Designing a minibinder for a PEP-utilising enzyme mobile domain

The target is a bacterial PEP-utilising enzyme mobile domain-containing protein, possibly just one domain of it.

Target sequence: MSEVGRGQKTYDFGTARGRWVRLEGPDDVLGLMNAGADGLVAVVRDAGATFLGPVFDELAGVVCTGGTIRSHIGIISREYRIPGVVATLLSEEPDEGAEVELDATGPDGVVRLVGR

The binder is a helical minibinder of 81 residues, starting from this sequence: SEWDLAIKLLRENAGSKIYAEFFVQLAEEKFRERGLENSELMREIKKVFDKIDNAKSVEERKKYVKELIKLFERARDVFNQ

The predicted pose of the binder on its target:
């Protein structure tokens, strides 16, 4: 596994794995509502985004490249106990569908690409 | 159509502002794509959503979600033209 990002864990969730999907807005989420969001690690730019609401409790994890643990996604991550990493600096963007691991066992939240 | 799906899901989830908020955001995106973000219909949609967001009960929210559905039916007609 290789580290591809690092940020602030939303709580002490241990580790979580899922398939990487970048979501830019509600149109992308509409597709997930039809196909299901189980097993996905959704990445969004804005930790204040509310368009994940309909699928949030199905996600394996969520990654935000902005915000703080006090932002909307940070709050609902803790409330619904969905593994989350916010204020994430990505050194590399995983391919769509790539298996990733969110790791909260250390002081930071770490995003790793599985199988490299 | 996507409008038909939105209407169906709003009807099924009329007590939830999460679904109303989601579909209003999606509608804003679709209106913007057609240069209609400042249209009267879009303003009516936002106004009804303010009522949904501020509803004091589930029954009041359902009433306003029914209004939102009618606006979405009008939007569907516009987008199908």
């Amino acid at each position: 596994m290789s580290e591809v990002g690092r940020g602030q864990k939303t709580y002490d969730f241990g580790t979580a794995r899922g398939r990487w999907v970048r979501l830019e807005g509600p149109d992308d989420v509409l597709g997930l509502m039809n196909a299901g969001a189980d097993g996905l690690v959704a990445v969004v730019r804005d930790a204040g985004a509310t368009f994940l609401g309909p699928v949030f409790d199905e996600l394996a994890g969520v990654v935000c490249t902005g915000g703080t643990i006090r932002s909307h996604i940070g709050i609902i991550s803790r409330e619904y106990r969905i593994p989350g990493v916010v204020a994430t600096l990505l050194s590399e963007e995983p391919d769509e569908g790539a298996e990733v691991e969110l790791d909260a066992t250390g002081p930071d939240g770490v995003v790793r690409l599985v199988g490299r | 159509s996507e409008w038909d799906l939105a209407i169906k899901l709003l009807r099924e989830n009329a007590g939830s502002k999460i679904y109303a908020e989601f579909f209003v955001q999606l509608a804003e995106e679709k209106f913007r794509e057609r240069g209609l973000e400042n249209s009267e219909l879009m303003r009516e949609i936002k106004k009804v959503f303010d009522k949904i967001d501020n509803a004091k009960s589930v029954e009041e929210r359902k009433k306003y979600v029914k209004e939102l559905i009618k606006l979405f039916e009008r939007a569907r007609d516009v987008f199908n033209q």

The site on the target is largely helical. Pro26, Val29, Leu30, Met33, Phe51, Gly53 and the loop residue Pro54 offer nonpolar surface, alongside Asp27, Asn34, Thr50 and Tyr80. The binder faces it mainly with its second helix.

All structures and binding effects here are computed, not measured. Each step mutates the template, meaning the best design so far, and is compared with it.

What happens when E29K and K30E exchange two charges on the binder's second helix?

Prediction: Computed binding goes down sharply. Binder Lys30 forms a salt bridge with target Asp27, while binder Glu29 hydrogen-bonds to that residue's backbone despite their like charges. The variant has no reliable pose. Putting an acid in place of the salt-bridging lysine is a plausible cause, but neither mutation is tested alone.

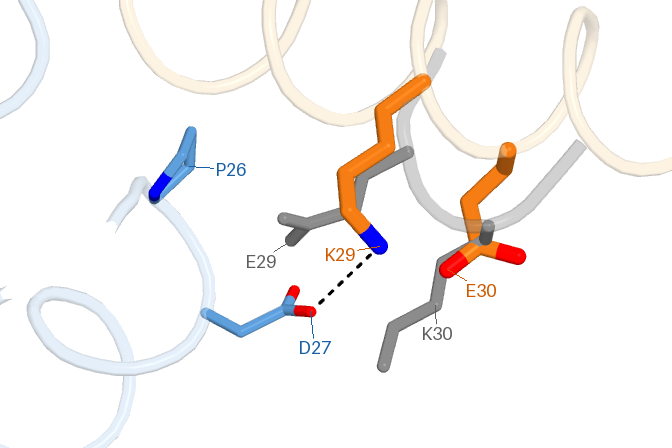
E29K and K30E near target Pro26 and Asp27, with old side chains gray, new ones orange and target residues blue. Each close-up shows one of several predicted models, with close polar atoms joined by dashes; the text follows the consensus of the predictions, so the two can differ.

How does the same helix take I18S and L26N?

Prediction: The pair is expected to hurt badly. Binder Ile18 rests against target Gly53 and Pro54, and binder Leu26 against target Pro26, Asp27 and Leu30. The variant cannot be placed with confidence, perhaps because smaller polar groups cover these mostly nonpolar patches poorly.

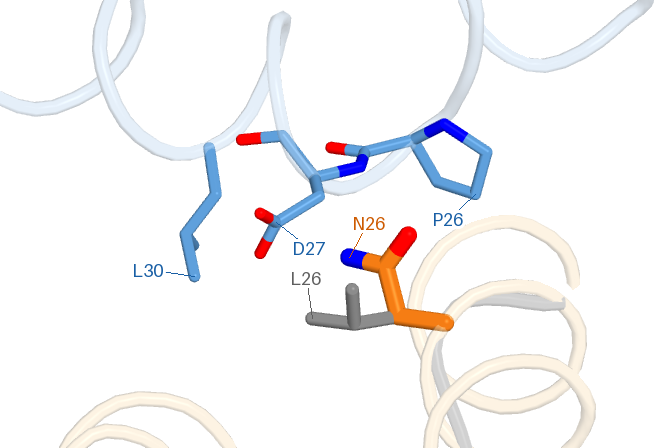
L26N, laid onto the earlier pose, with target Pro26, Asp27 and Leu30.

What does Y19I do, trading a ring for a branched chain?

Prediction: It is predicted to impair binding. Binder Tyr19 lies against target Met33 and Pro54, and no dependable pose emerges with isoleucine. Being hydrophobic is apparently not enough here.

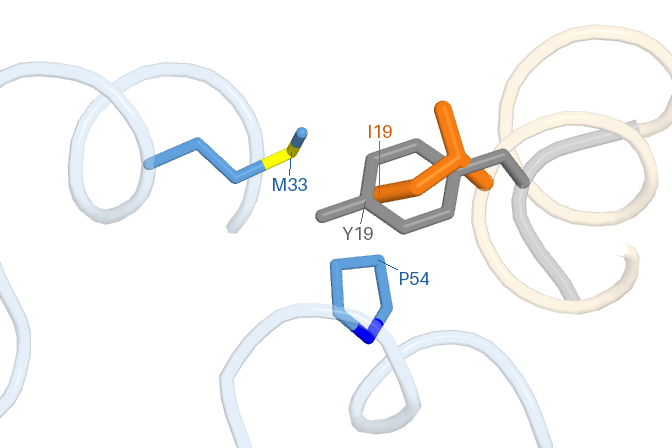
Y19I with target Met33 and Pro54.

Where does a step combining F22H and Q25K lead?

Prediction: Predicted affinity is far lower. Binder Phe22 nestles among target Pro26, Val29, Leu30, Met33, Phe51 and Pro54, and binder Gln25 hydrogen-bonds to target Thr50. A polar ring may suit that greasy pocket poorly, though the variant's pose is uncertain and the lysine may share the blame.

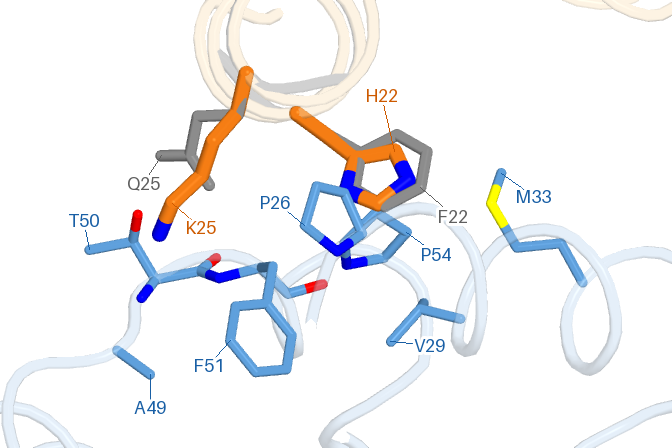
F22H and Q25K, laid onto the earlier pose, with target residues including Met33, Thr50 and Phe51.

What about E2S and L9F, on the first helix?

Prediction: This is a better predicted binder, and it becomes the template. Binder Glu2 leans on target Leu30 but puts a negative charge near target Asp27; the neutral serine only grazes both. Binder Leu9 hardly reaches target Met33, whereas phenylalanine settles against it. Less repulsion, fuller packing or both could explain the gain.

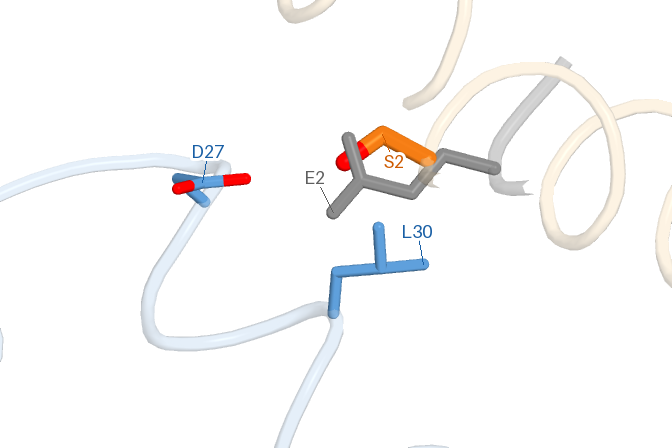
E2S with target Asp27 and Leu30.

How do Q25L and L26W fare on the second helix?

Prediction: Computed binding goes up, and both mutations are carried forward. Binder Leu25 replaces the hydrogen bond to target Thr50 with nonpolar contact. Binder Trp26 still covers target Pro26, Asp27 and Leu30, and adds a hydrogen bond to Asp27. A broad ring bearing an NH donor seems suited to this mixed patch, although the step does not separate the two mutations.

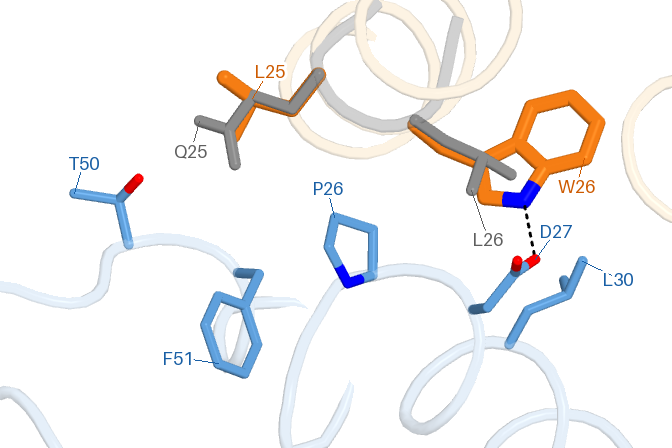
L26W and Q25L with target Pro26, Asp27, Leu30, Thr50 and Phe51.

What follows from L5F, on the first helix?

Prediction: The mutation is expected to hurt. In the template, binder Leu5 touches target Leu30 and Asn34. Phenylalanine does too, but binder Phe9 loses the contact it now has with target Leu30, suggesting that the added ring crowds its neighbor.

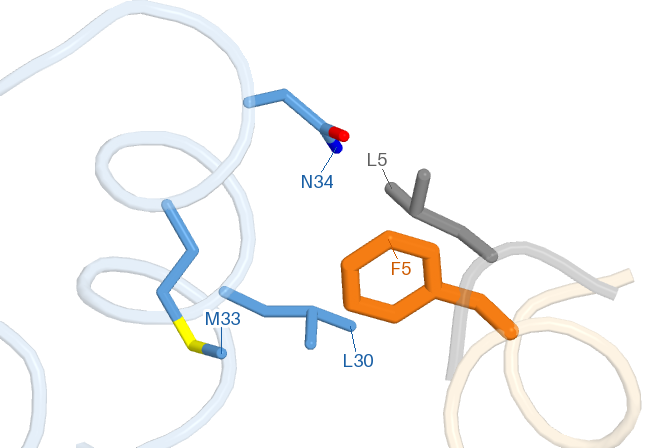
L5F with target Leu30, Met33 and Asn34.

And if L5Y comes together with Y19L?

Prediction: The result is a poorer predicted binder. Binder Tyr5 gives up target Leu30 and only brushes Asn34, while binder Leu19 keeps target Pro54 but loses Met33. Packing thins at both positions, so either mutation could be responsible.

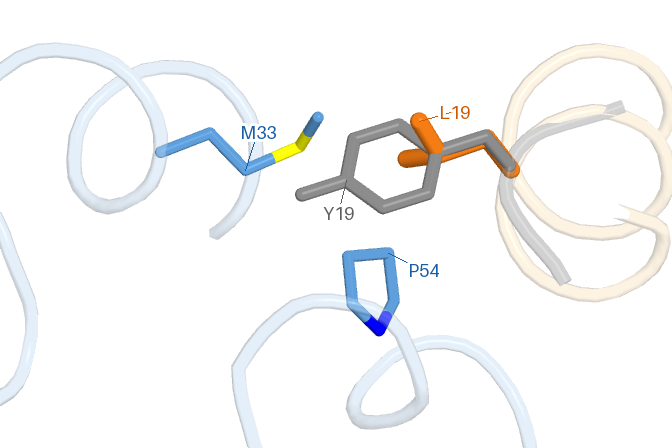
Y19L with target Met33 and Pro54.

What is the effect of L5M with F23Q?

Prediction: Computed binding falls steeply. In the template, binder Leu5 meets target Leu30 and Asn34, and binder Phe23 covers target Leu30 and Met33. The variant yields no trustworthy pose. Replacing a ring with a polar amide over nonpolar surface is a reasonable suspect, but the methionine cannot be excluded.

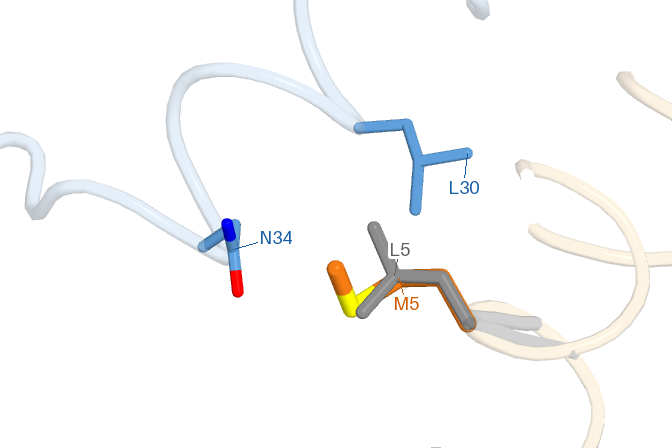
L5M, laid onto the earlier pose, with target Leu30 and Asn34.

How does L5A compare with the template?

Prediction: Predicted affinity is about the same, and the template keeps its leucine. Alanine loses the contacts with target Leu30 and Asn34 and makes no lasting new ones. A side chain can apparently sit in the interface yet contribute little.

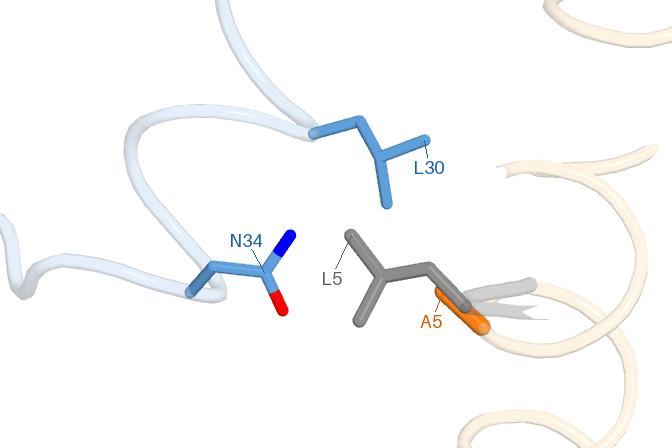
L5A with target Leu30 and Asn34.

What does alanine do on the second helix, as F22A?

Prediction: It is predicted to impair binding severely. Of the target pocket around binder Phe22, alanine reaches only Pro54. A new contact between binder Glu21 and target Thr50 does not compensate. This step isolates position 22, and the likely cost is a hydrophobic pocket left unfilled.

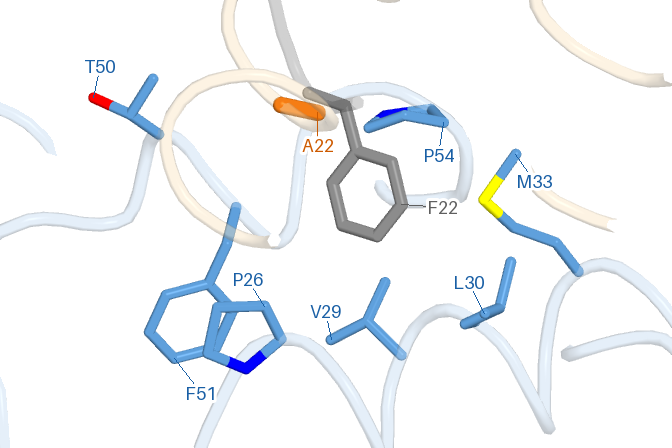
F22A with target residues including Val29, Met33, Phe51 and Pro54.

How do I18V and F22L, both nonpolar replacements, work out?

Prediction: Predicted affinity is much lower. Binder Val18 retains target Gly53 and Pro54, and binder Leu22 retains the pocket except for target Leu30. Binder Glu21 even gains a hydrogen bond to target Thr50, and binder Glu33 no longer sits near the like charge of target Asp27. The contacts hardly explain so large a drop; the smaller side chains may fit less snugly.

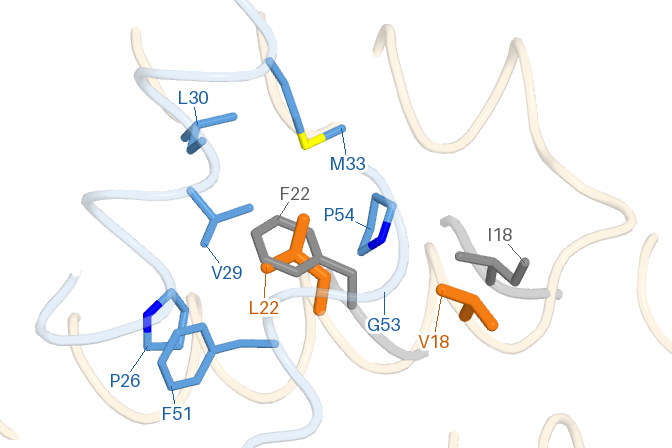
F22L and I18V with target residues including Leu30, Phe51, Gly53 and Pro54.

What if F9L and W26L restore two starting leucines?

Prediction: Computed binding goes down. Binder Phe9, by now touching target Leu30, Met33 and Asn34, gives way to a leucine that only skims Met33. Binder Leu26 keeps target Pro26 and Asp27 but loses Leu30 and the hydrogen bond. Binder Glu33 again leaves the vicinity of target Asp27, without rescuing the variant. At least one of the rings seems to matter.

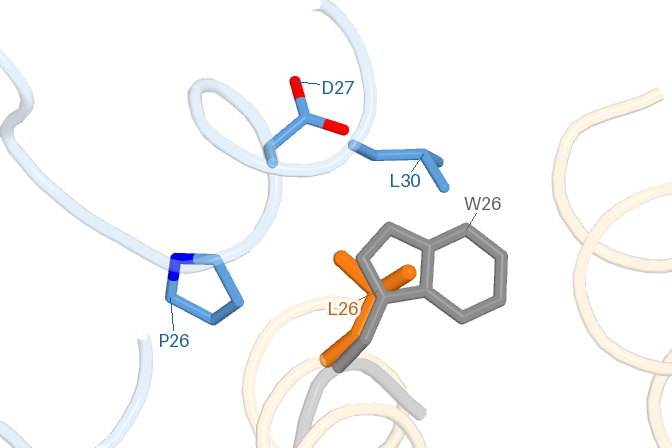
W26L with target Pro26, Asp27 and Leu30.

How does the pocket receive the larger ring of F22W?

Prediction: This is a far poorer predicted binder. Tryptophan hydrogen-bonds to the backbone of target Phe51 but stops packing against that residue and Leu30. Binder Ile18 also loses target Gly53 and Pro54, and binder Leu25 loses target Thr50. The extra bulk probably lifts these neighbors away.

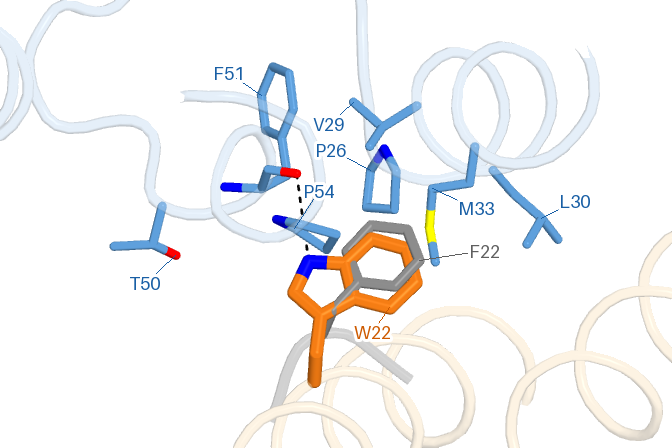
F22W with target residues including Leu30, Thr50, Phe51 and Pro54.

What comes of Y19H?

Prediction: It is predicted to improve binding, and it joins the template. Histidine keeps tyrosine's contact with target Pro54 and loses Met33, so the contacts do not explain the gain. Since isoleucine fares worse here, as does leucine in a paired step, a compact, flat ring may be preferred.

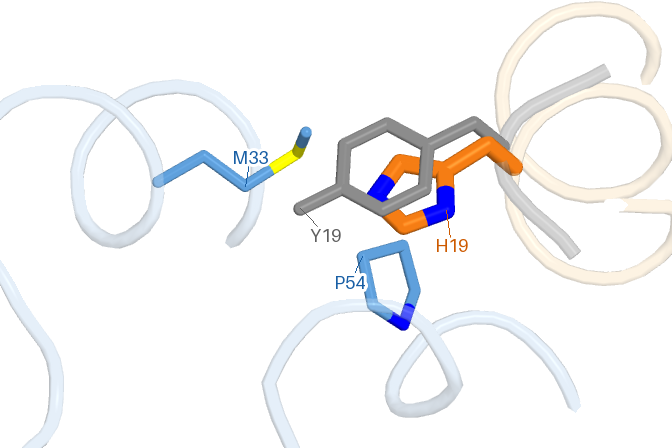
Y19H with target Met33 and Pro54.

What happens when F22T and F23Y each introduce a hydroxyl?

Prediction: Together they are expected to hurt greatly. Binder Phe22 fills the pocket and binder Phe23 covers target Leu30 and Met33, but the variant has no well-defined placement. Losing the ring at position 22 could be enough, judging by F22A, so the tyrosine's own effect is unknown.

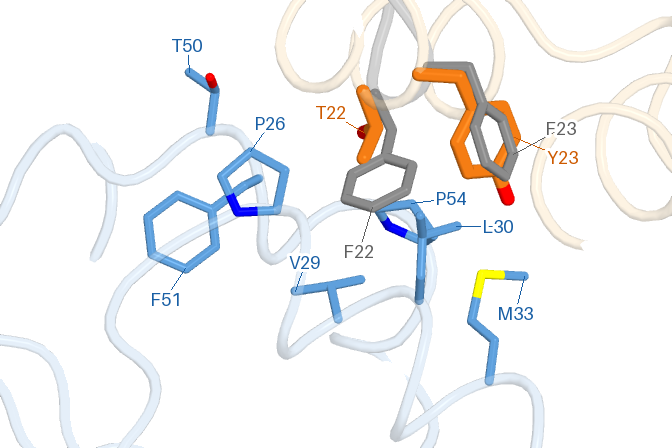
F22T and F23Y with target residues including Leu30, Met33 and Phe51.

How do V24I, on the second helix, and M42Y, on the third, affect the design?

Prediction: Predicted affinity is higher, and both enter the template. Neither position has a lasting contact with the target before or after, but binder Leu25 now also reaches target Phe51. The effect may be indirect, through a shift in how the binder's helices sit together.

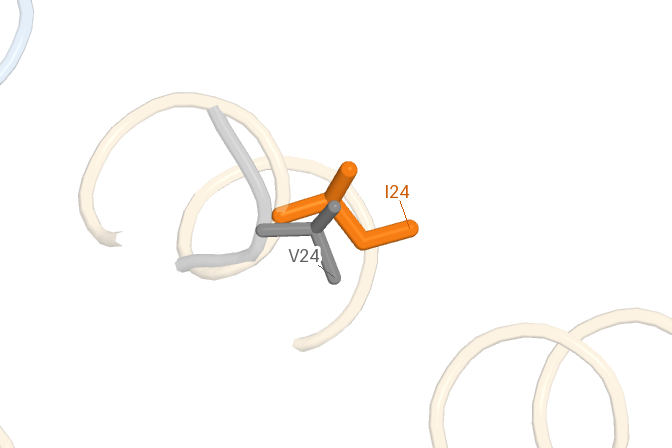
V24I, with no target residue near enough to be drawn.

That template is the best design overall, carrying E2S, L9F, Y19H, V24I, Q25L, L26W and M42Y. It is a far better predicted binder than the start, and its interface is modelled with confidence.

Final sequence: SSWDLAIKFLRENAGSKIHAEFFILWAEEKFRERGLENSELYREIKKVFDKIDNAKSVEERKKYVKELIKLFERARDVFNQ

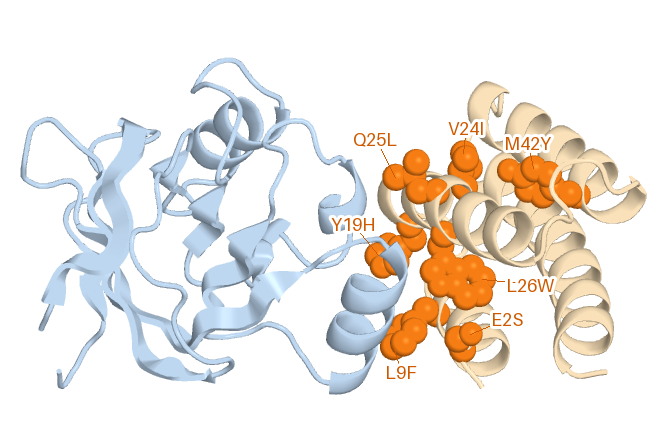
The final complex, with the target pale blue, the binder pale orange and side chains that differ from the start as orange spheres.

For this target, the predictions favor phenylalanine at binder position 22, filling the pocket of target Pro26, Val29, Leu30, Met33, Phe51 and Pro54. Around it they favor nonpolar cover: binder Ile18 on target Gly53 and Pro54, binder Phe9 and Phe23 around target Met33, and binder Leu25 on target Thr50 and Phe51. Target Asp27 is best met by a hydrogen-bond donor and a positive charge, supplied by binder Trp26 and Lys30. These surrounding preferences rest on paired mutations, whereas histidine at binder position 19, beside target Pro54, is supported on its own. Binder position 5 accepts leucine or alanine.

The predictions argue against shrinking or enlarging binder Phe22 and against a bulky ring at binder position 5. More tentatively, they discourage acidic side chains near target Asp27 and small or flexible polar replacements at binder positions 18, 23 and 26.